# Designing a minibinder against ribosomal silencing factor RsfS

Target, RsfS from Eubacteriales: MNEKELSKKITGALIDKKGVDIVEIHVGSLTTLADYFILATGTSDRHMQTLADSVEEKMDEVGIAPRNNEERKNTSWILLDYGDVVVNIFDEDSRKLYNLERLWADGDIVRIEELIKEHDN

Starting binder: SEARAVFERLLEERGLPDTPDGEILRRMFEWMMERAPDGEPPDEEVVLRNIKILADKAYRRLKEAAQ

Modelled complex:
């Protein structure tokens, strides 16, 4: 599965569970760590877990597990490593504090409105 | 600082200092730790945990490229 297909499945899972402020950042020209960083915000600890679970469930349907197995409970920033796509789920305060959109400002940024259009197709 | 020392050790243990991925990880670490807004310090444990995940990822890519 290529990186664009991975990103679309992941952003779809986040949209399905009402992830807030979903952003896809194409970073492949800036770093070798991934092709896409996906950002999303959860409104509570439970919502963050629901978002992470949704991504894992959707990816499990196609036989893909995240490459990291770190504990994700009670955290302000959940990271899921899917190889060419890295998923970042923040609480609201941490989303603003860490401001990864500004860090990666030279990347191609696609915002939730465009991602919703692609998901509905 | 103690967080900086942990970060530098993560890179050293993985052969990442002076590599392109090491430079990116340092930029991320410094961005997250040194730009905290007034009155809200960064959660150092969370930052280091997730930086370690990315450092492990960079290390695996180096090992794969060397094969």
């Amino acid at each position: 599965m290529n990186e664009k297909e991975l990103s679309k499945k992941i952003t779809g899972a986040l949209i399905d569970k009402k992830g807030v402020d979903i952003v896809e950042i194409h970073v492949g020209s800036l770093t070798t760590l991934a092709d896409y960083f996906i950002l999303a915000t959860g409104t509570s600890d439970r919502h963050m877990q629901t978002l992470a679970d949704s991504v894992e469930e959707k990816m499990d349907e196609v036989g893909i597990a995240p490459r990291n197995n770190e504990e994700r409970k009670n955290t302000s920033w959940i990271l899921l490593d899917y190889g060419d796509v890295v998923v970042n789920i923040f609480d609201e305060d941490s989303r603003k504090l860490y401001n990864l959109e500004r860090l990666w400002a030279d990347g191609d940024i696609v915002r939730i409105e465009e991602l919703i259009k692609e998901h509905d197709n | 600082s103690e967080a900086r020392a942990v970060f530098e050790r993560l890179l050293e243990e993985r052969g990442l200092p002076d590599t392109p991925d090491g430079e990116i990880l340092r930029r991320m670490f410094e961005w997250m730790m040194e730009r905290a807004p007034d009155g809200e310090p960064p959660d150092e444990e969370v930052v280091l945990r997730n930086i370690k995940i990315l450092a492990d990822k960079a290390y695996r890519r180096l090992k794969e490229a060397a094969q």

All structures and binding effects described here were computed, and none was measured.

## Around the target's Thr31–Leu33 loop

The first mutant combined I24V, D43L and R61K, and its predicted affinity was higher than the starting design's. Val24 still rested on the target's Thr31 and Trp104, and Lys61 kept the hydrogen bond to the backbone of target Thr32. Leu43 only grazed the target, but removing a charge beside its hydrophobic Leu97 and Tyr98 may have helped. This mutant became the running best.

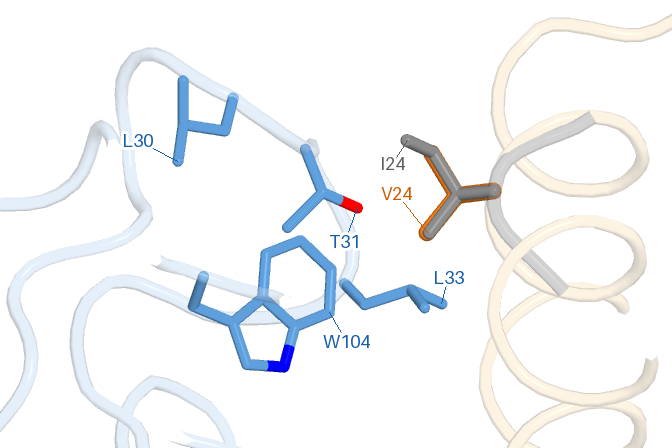
I24V near target Thr31 and Trp104, with the old side chain gray, the new one orange and target residues blue. The close-ups each come from a single predicted structure, whose polar contacts are dashed; a bond that most other predictions lack is treated as absent in the text.

N50D with I53D was predicted to bind far more weakly. Asn50 had hydrogen-bonded to the backbone of target Trp77, and both original residues had leaned on target Leu79. The binder now sat differently, with Asp50 bonding to target Thr31 and Thr32 and Asp53 finding no stable partner. Carboxylates probably suited the greasy Leu79 surface poorly.

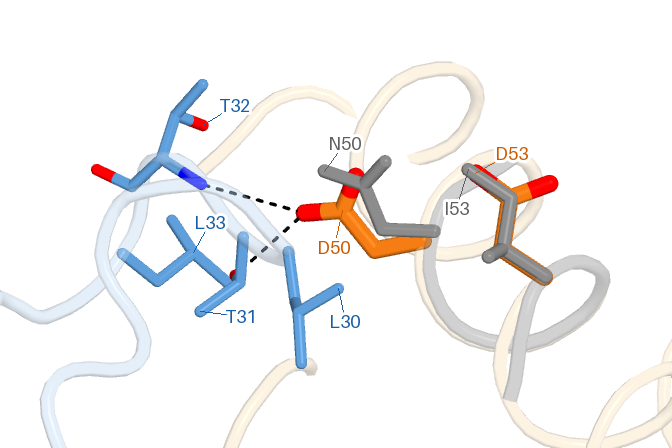
N50D and I53D near target Thr31 and Thr32, with the old binder laid onto the new pose.

The mutant carrying W31Y, R35A and I53T was inferior by the score. Tyr31 still hydrogen-bonded to the target's backbone, but the smaller ring lost target Arg102. Ala35 fell short of target Tyr98, and Thr53 of target Glu70. Each replacement trimmed a side chain, so lost packing was a plausible cause.

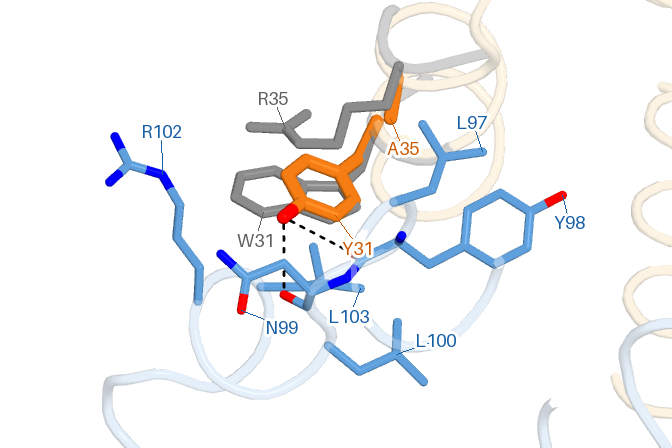
W31Y and R35A beside target Leu97, Tyr98, Arg102 and Leu103.

Pairing L25V with L54Q gave much lower predicted affinity. The leucines had packed against the target's Leu33 and Leu79, respectively, which their successors only brushed. The hydrogen bond from binder Asn50 to target Trp77 also disappeared. A polar amide at position 54 probably fitted badly among hydrophobic neighbors.

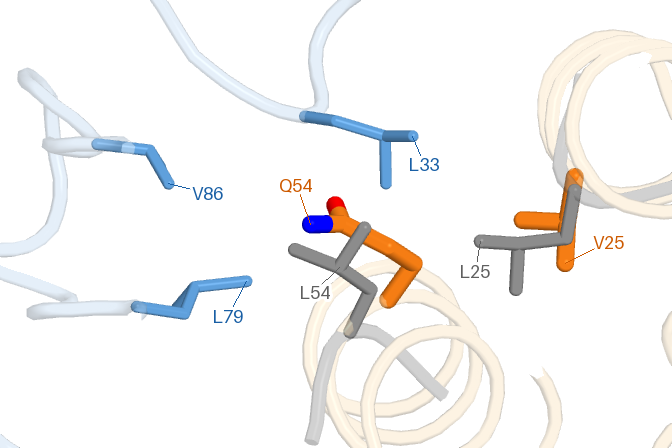
L54Q and L25V near target Leu33, Leu79 and Val86.

D21L and R49K together were superior by the score. Leu21 gave up a hydrogen bond to target Thr32 but kept contact with Leu33, a natural partner for a nonpolar side chain. Lys49 lost the bond to target Thr75. Elsewhere, binder Met28 reached target Phe37 and binder Lys57 reached Val86, so better hydrophobic packing may have outweighed the lost bonds. Both replacements joined the running best.

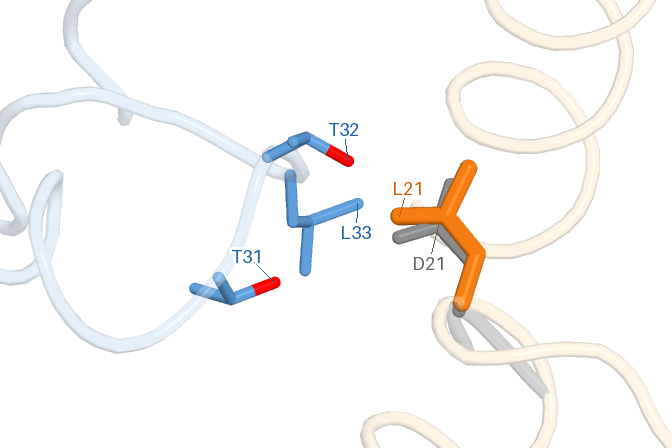
D21L beside target Thr31, Thr32 and Leu33.

## The target's Leu97–Tyr98 patch and Asp81

With R27E, R35A and A36V, predicted affinity was essentially unchanged. Glu27 stayed against target Leu103 without arginine's hydrogen bond to its backbone. Ala35 lost target Tyr98, which Val36 skimmed, while binder Lys49 gained a bond to target Thr75. Gains and losses may have canceled, and the running best was kept.

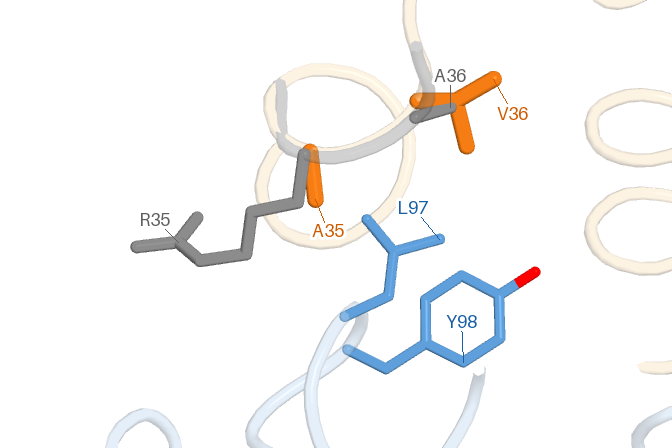
R35A and A36V next to target Leu97 and Tyr98.

The P37S and K57R mutant was predicted to bind more weakly. Ser37 lost proline's light touch on target Leu97. Arg57 preserved the salt bridge to target Asp81 but no longer packed on Val86, and binder Arg60 came close to the target's like-charged Arg67. That repulsion, or a looser loop without proline, could have been responsible.

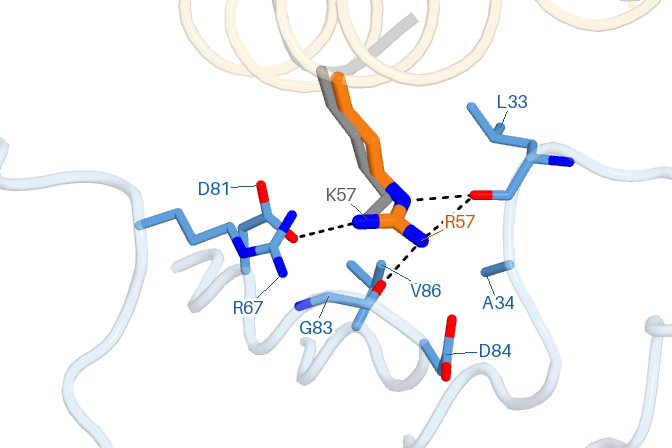
K57R among target Leu33, Arg67, Asp81, Gly83 and Val86.

Next came R35K with A36I, which was predicted to bind more tightly. Lys35 lay across the target's Leu97 and Tyr98 as arginine had. Whereas Ala36 had scarcely reached Leu97, the larger Ile36 settled against Tyr98. Extra nonpolar contact with that ring was the likeliest explanation, although neither replacement was tested alone. The pair was carried forward in the running best.

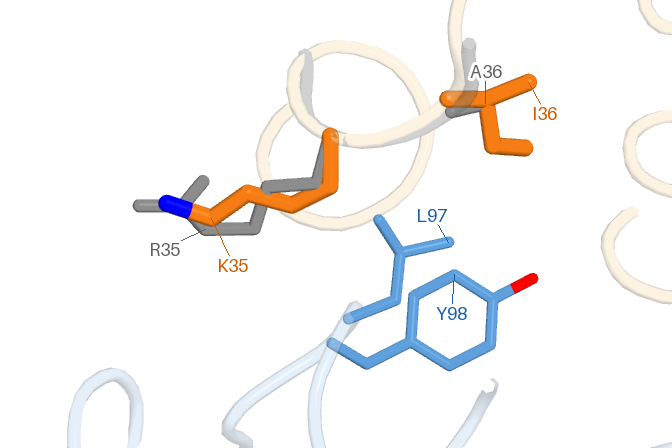
R35K and A36I against target Leu97 and Tyr98.

I36L plus L54S proved far inferior by the score. No reliable binding arrangement emerged, so the new contacts could not be read. Ile36 had covered target Tyr98 and Leu54 had covered target Leu79. Serine, being small and polar, was the more drastic change and thus the stronger suspect.

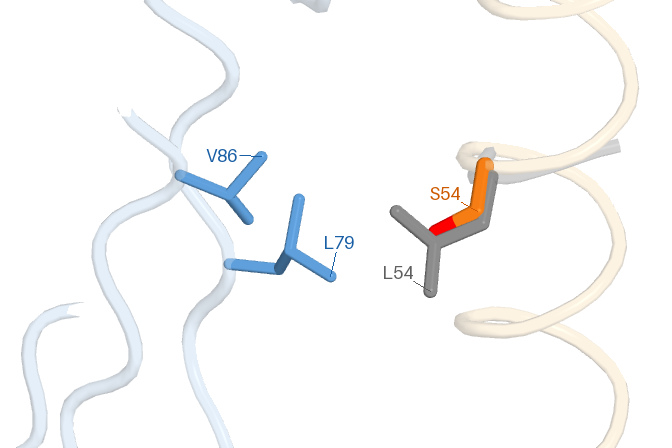
L54S near target Leu79 and Val86, with the mutant laid onto the earlier design's pose.

Predicted affinity was much lower for L21M, I36P and V47R together. Met21 only skimmed target Leu33, and Pro36 lost hold of target Tyr98, as did binder Lys35. Arg47 touched the target's Trp77 and Tyr98, but placed a charge where valine had offered a compact hydrophobic surface. Disrupted packing around these rings probably contributed.

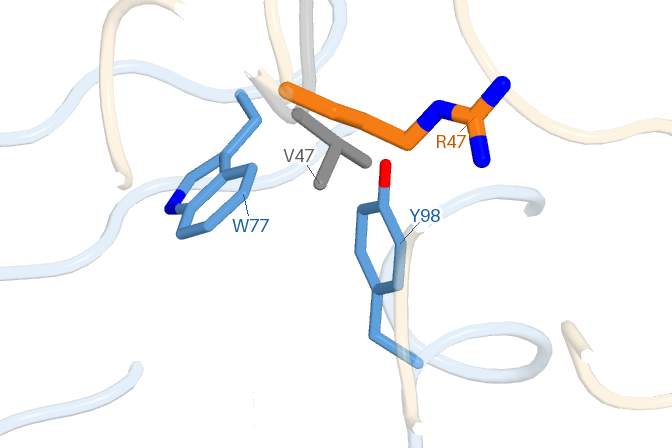
V47R beside target Trp77 and Tyr98.

A mutant with K35I and L43S was inferior by the score. Ile35 contacted the same target residues as lysine, Leu97 and Tyr98. Ser43 still grazed Tyr98 but lost leucine's faint contacts with target Ser76 and Leu97. These small differences did not clearly explain the result.

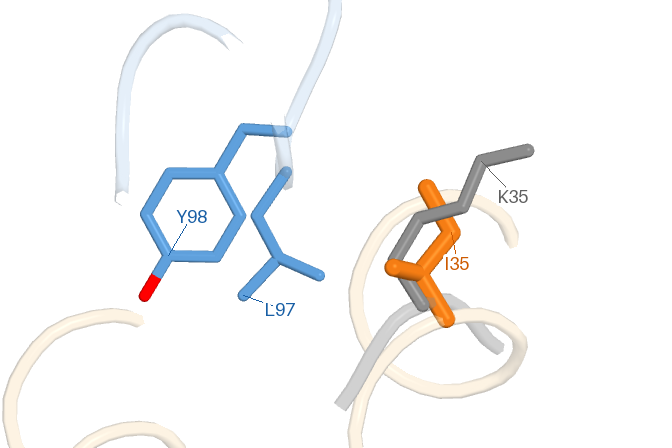
K35I against target Leu97 and Tyr98.

## The surface around the target's Trp77 and Leu79

L54Y with R60Q was predicted to bind much more weakly. Tyr54 reached beyond target Leu79 to Leu33, Phe37 and Val86, and hydrogen-bonded to Asn88. However, Gln60 forfeited the salt bridge to target Asp81, binder Met28 left Phe37, and binder Lys35 and Ile36 left Tyr98. The bulky ring may have pried other parts of the interface apart.

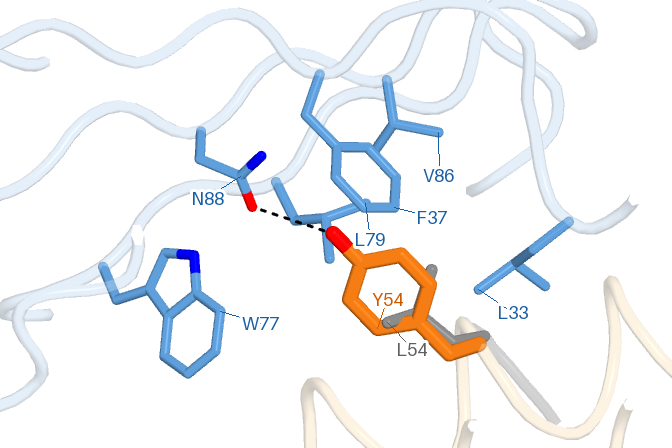
L54Y among target Leu33, Phe37, Leu79, Val86 and Asn88.

Combining M28F, M32A and I53R gave lower predicted affinity. Phe28 traded target Phe37 for Trp77 and Leu100, while Ala32 lost Trp77 and retained Tyr98. Arg53 kept isoleucine's partners and added target Leu79. The flexible methionines may have fitted this aromatic surface better than a rigid ring and a methyl group did.

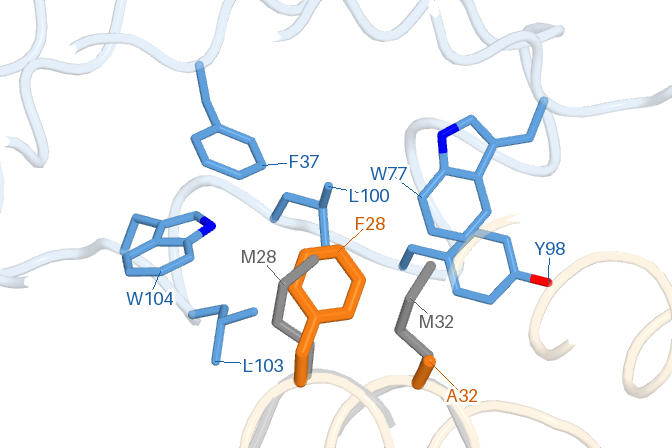
M28F and M32A near target Phe37, Trp77, Tyr98 and Leu100.

The L21I and I53P mutant was far inferior by the score. The binder adopted another pose, in which position 21 met target Leu103 instead of Leu33. Pro53 lost isoleucine's contacts with target Asn68 and Glu70. Proline lacks the backbone hydrogen that a helix needs, so it probably distorted the binder's third helix.

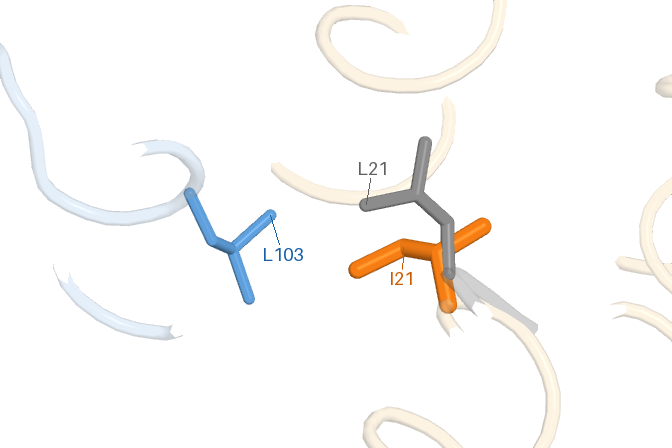
L21I near target Leu103, with the old binder laid onto the new pose.

V24A, L43A and N50L together brought much lower predicted affinity. Ala24 touched target Leu33 in place of Thr31 and Trp104, and Ala43 merely brushed target Tyr98, which binder Lys35 and Ile36 both lost. Leu50 still packed on the target's Trp77 and Leu79 but could not hydrogen-bond to the Trp77 backbone. Asparagine's bond may have helped hold the helix in position.

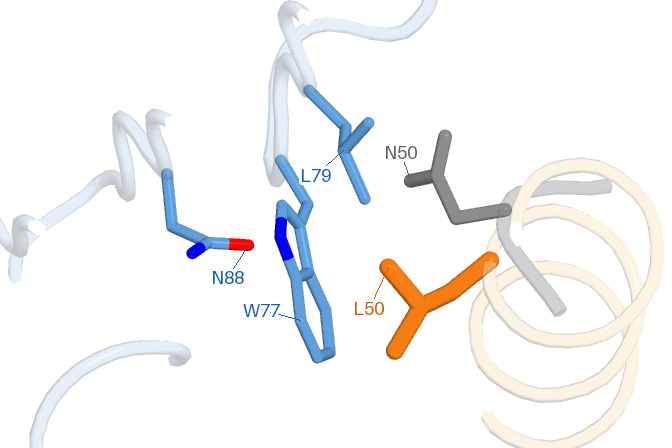
N50L beside target Trp77, Leu79 and Asn88.

The mutant with V46Y, V47M and L54M was predicted to bind more weakly. Tyr46 left target Trp77 for the Asn74–Ser76 loop, bonding to its backbone, and Met47 made only glancing contact with Tyr98. Met54 spread onto target Leu33, Phe37 and Val86, while binder Met28 lost Phe37. As with tyrosine at position 54, the longer reach may have displaced a neighbor.

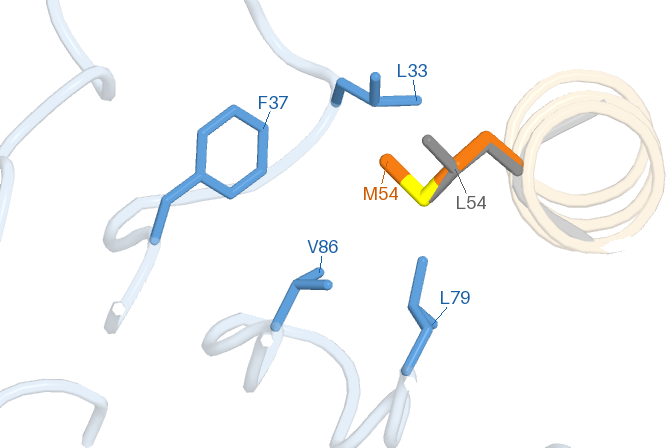
L54M among target Leu33, Phe37, Leu79 and Val86.

M32W with L43T had far lower predicted affinity. Trp32 added target Leu100 and Leu103 to methionine's partners, Trp77 and Tyr98, while Thr43 remained at the margin. Binder Lys35 and Ile36 again lost Tyr98, suggesting that the large indole had crowded them away.

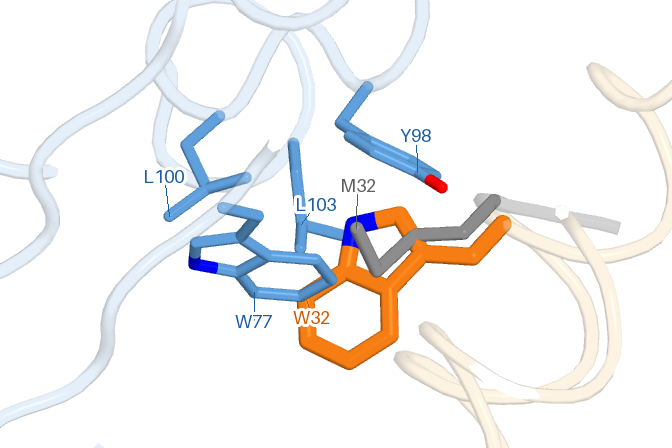
M32W among target Trp77, Tyr98, Leu100 and Leu103.

## What RsfS wants from a binder

The best design overall carried D21L, I24V, R35K, A36I, D43L, R49K and R61K. It was far superior to the start by the score, and its interface was predicted with confidence.

Final binder: SEARAVFERLLEERGLPDTPLGEVLRRMFEWMMEKIPDGEPPLEEVVLKNIKILADKAYRKLKEAAQ

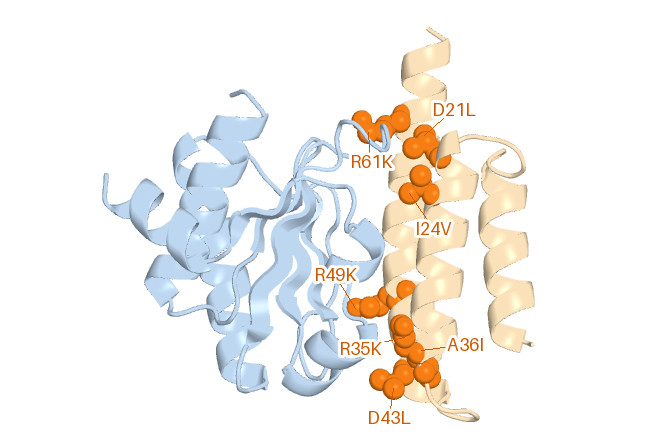
The final complex, with the target pale blue, the binder pale orange and side chains that differ from the start shown as orange spheres.

Because replacements always came in groups, preferences at single positions remained inferences. The predictions favored a mostly nonpolar face of medium-sized side chains. On the binder's second helix, Leu21 covered target Leu33, Val24 and Met28 met Trp104, and the large Trp31 lay on Arg102 and Leu103. Binder Met32, Lys35, Ile36 and Val47 surrounded target Tyr98, with Leu43 at the edge. On the third helix, Val46 met target Trp77, Ile53 met Asn68 and Glu70, and Leu54 met Leu79, where polar and larger alternatives all appeared in inferior mutants.

The favored polar anchors were binder Asn50, bonded to the backbone of target Trp77, Lys61, bonded to that of Thr32, and the positive Lys57 and Arg60, paired with target Asp81. The predictions argued against acidic or polar groups over target Leu79, proline within the third helix, and bulky rings at binder positions 32 and 54, whose extra contacts came with a loosened hold on target Tyr98.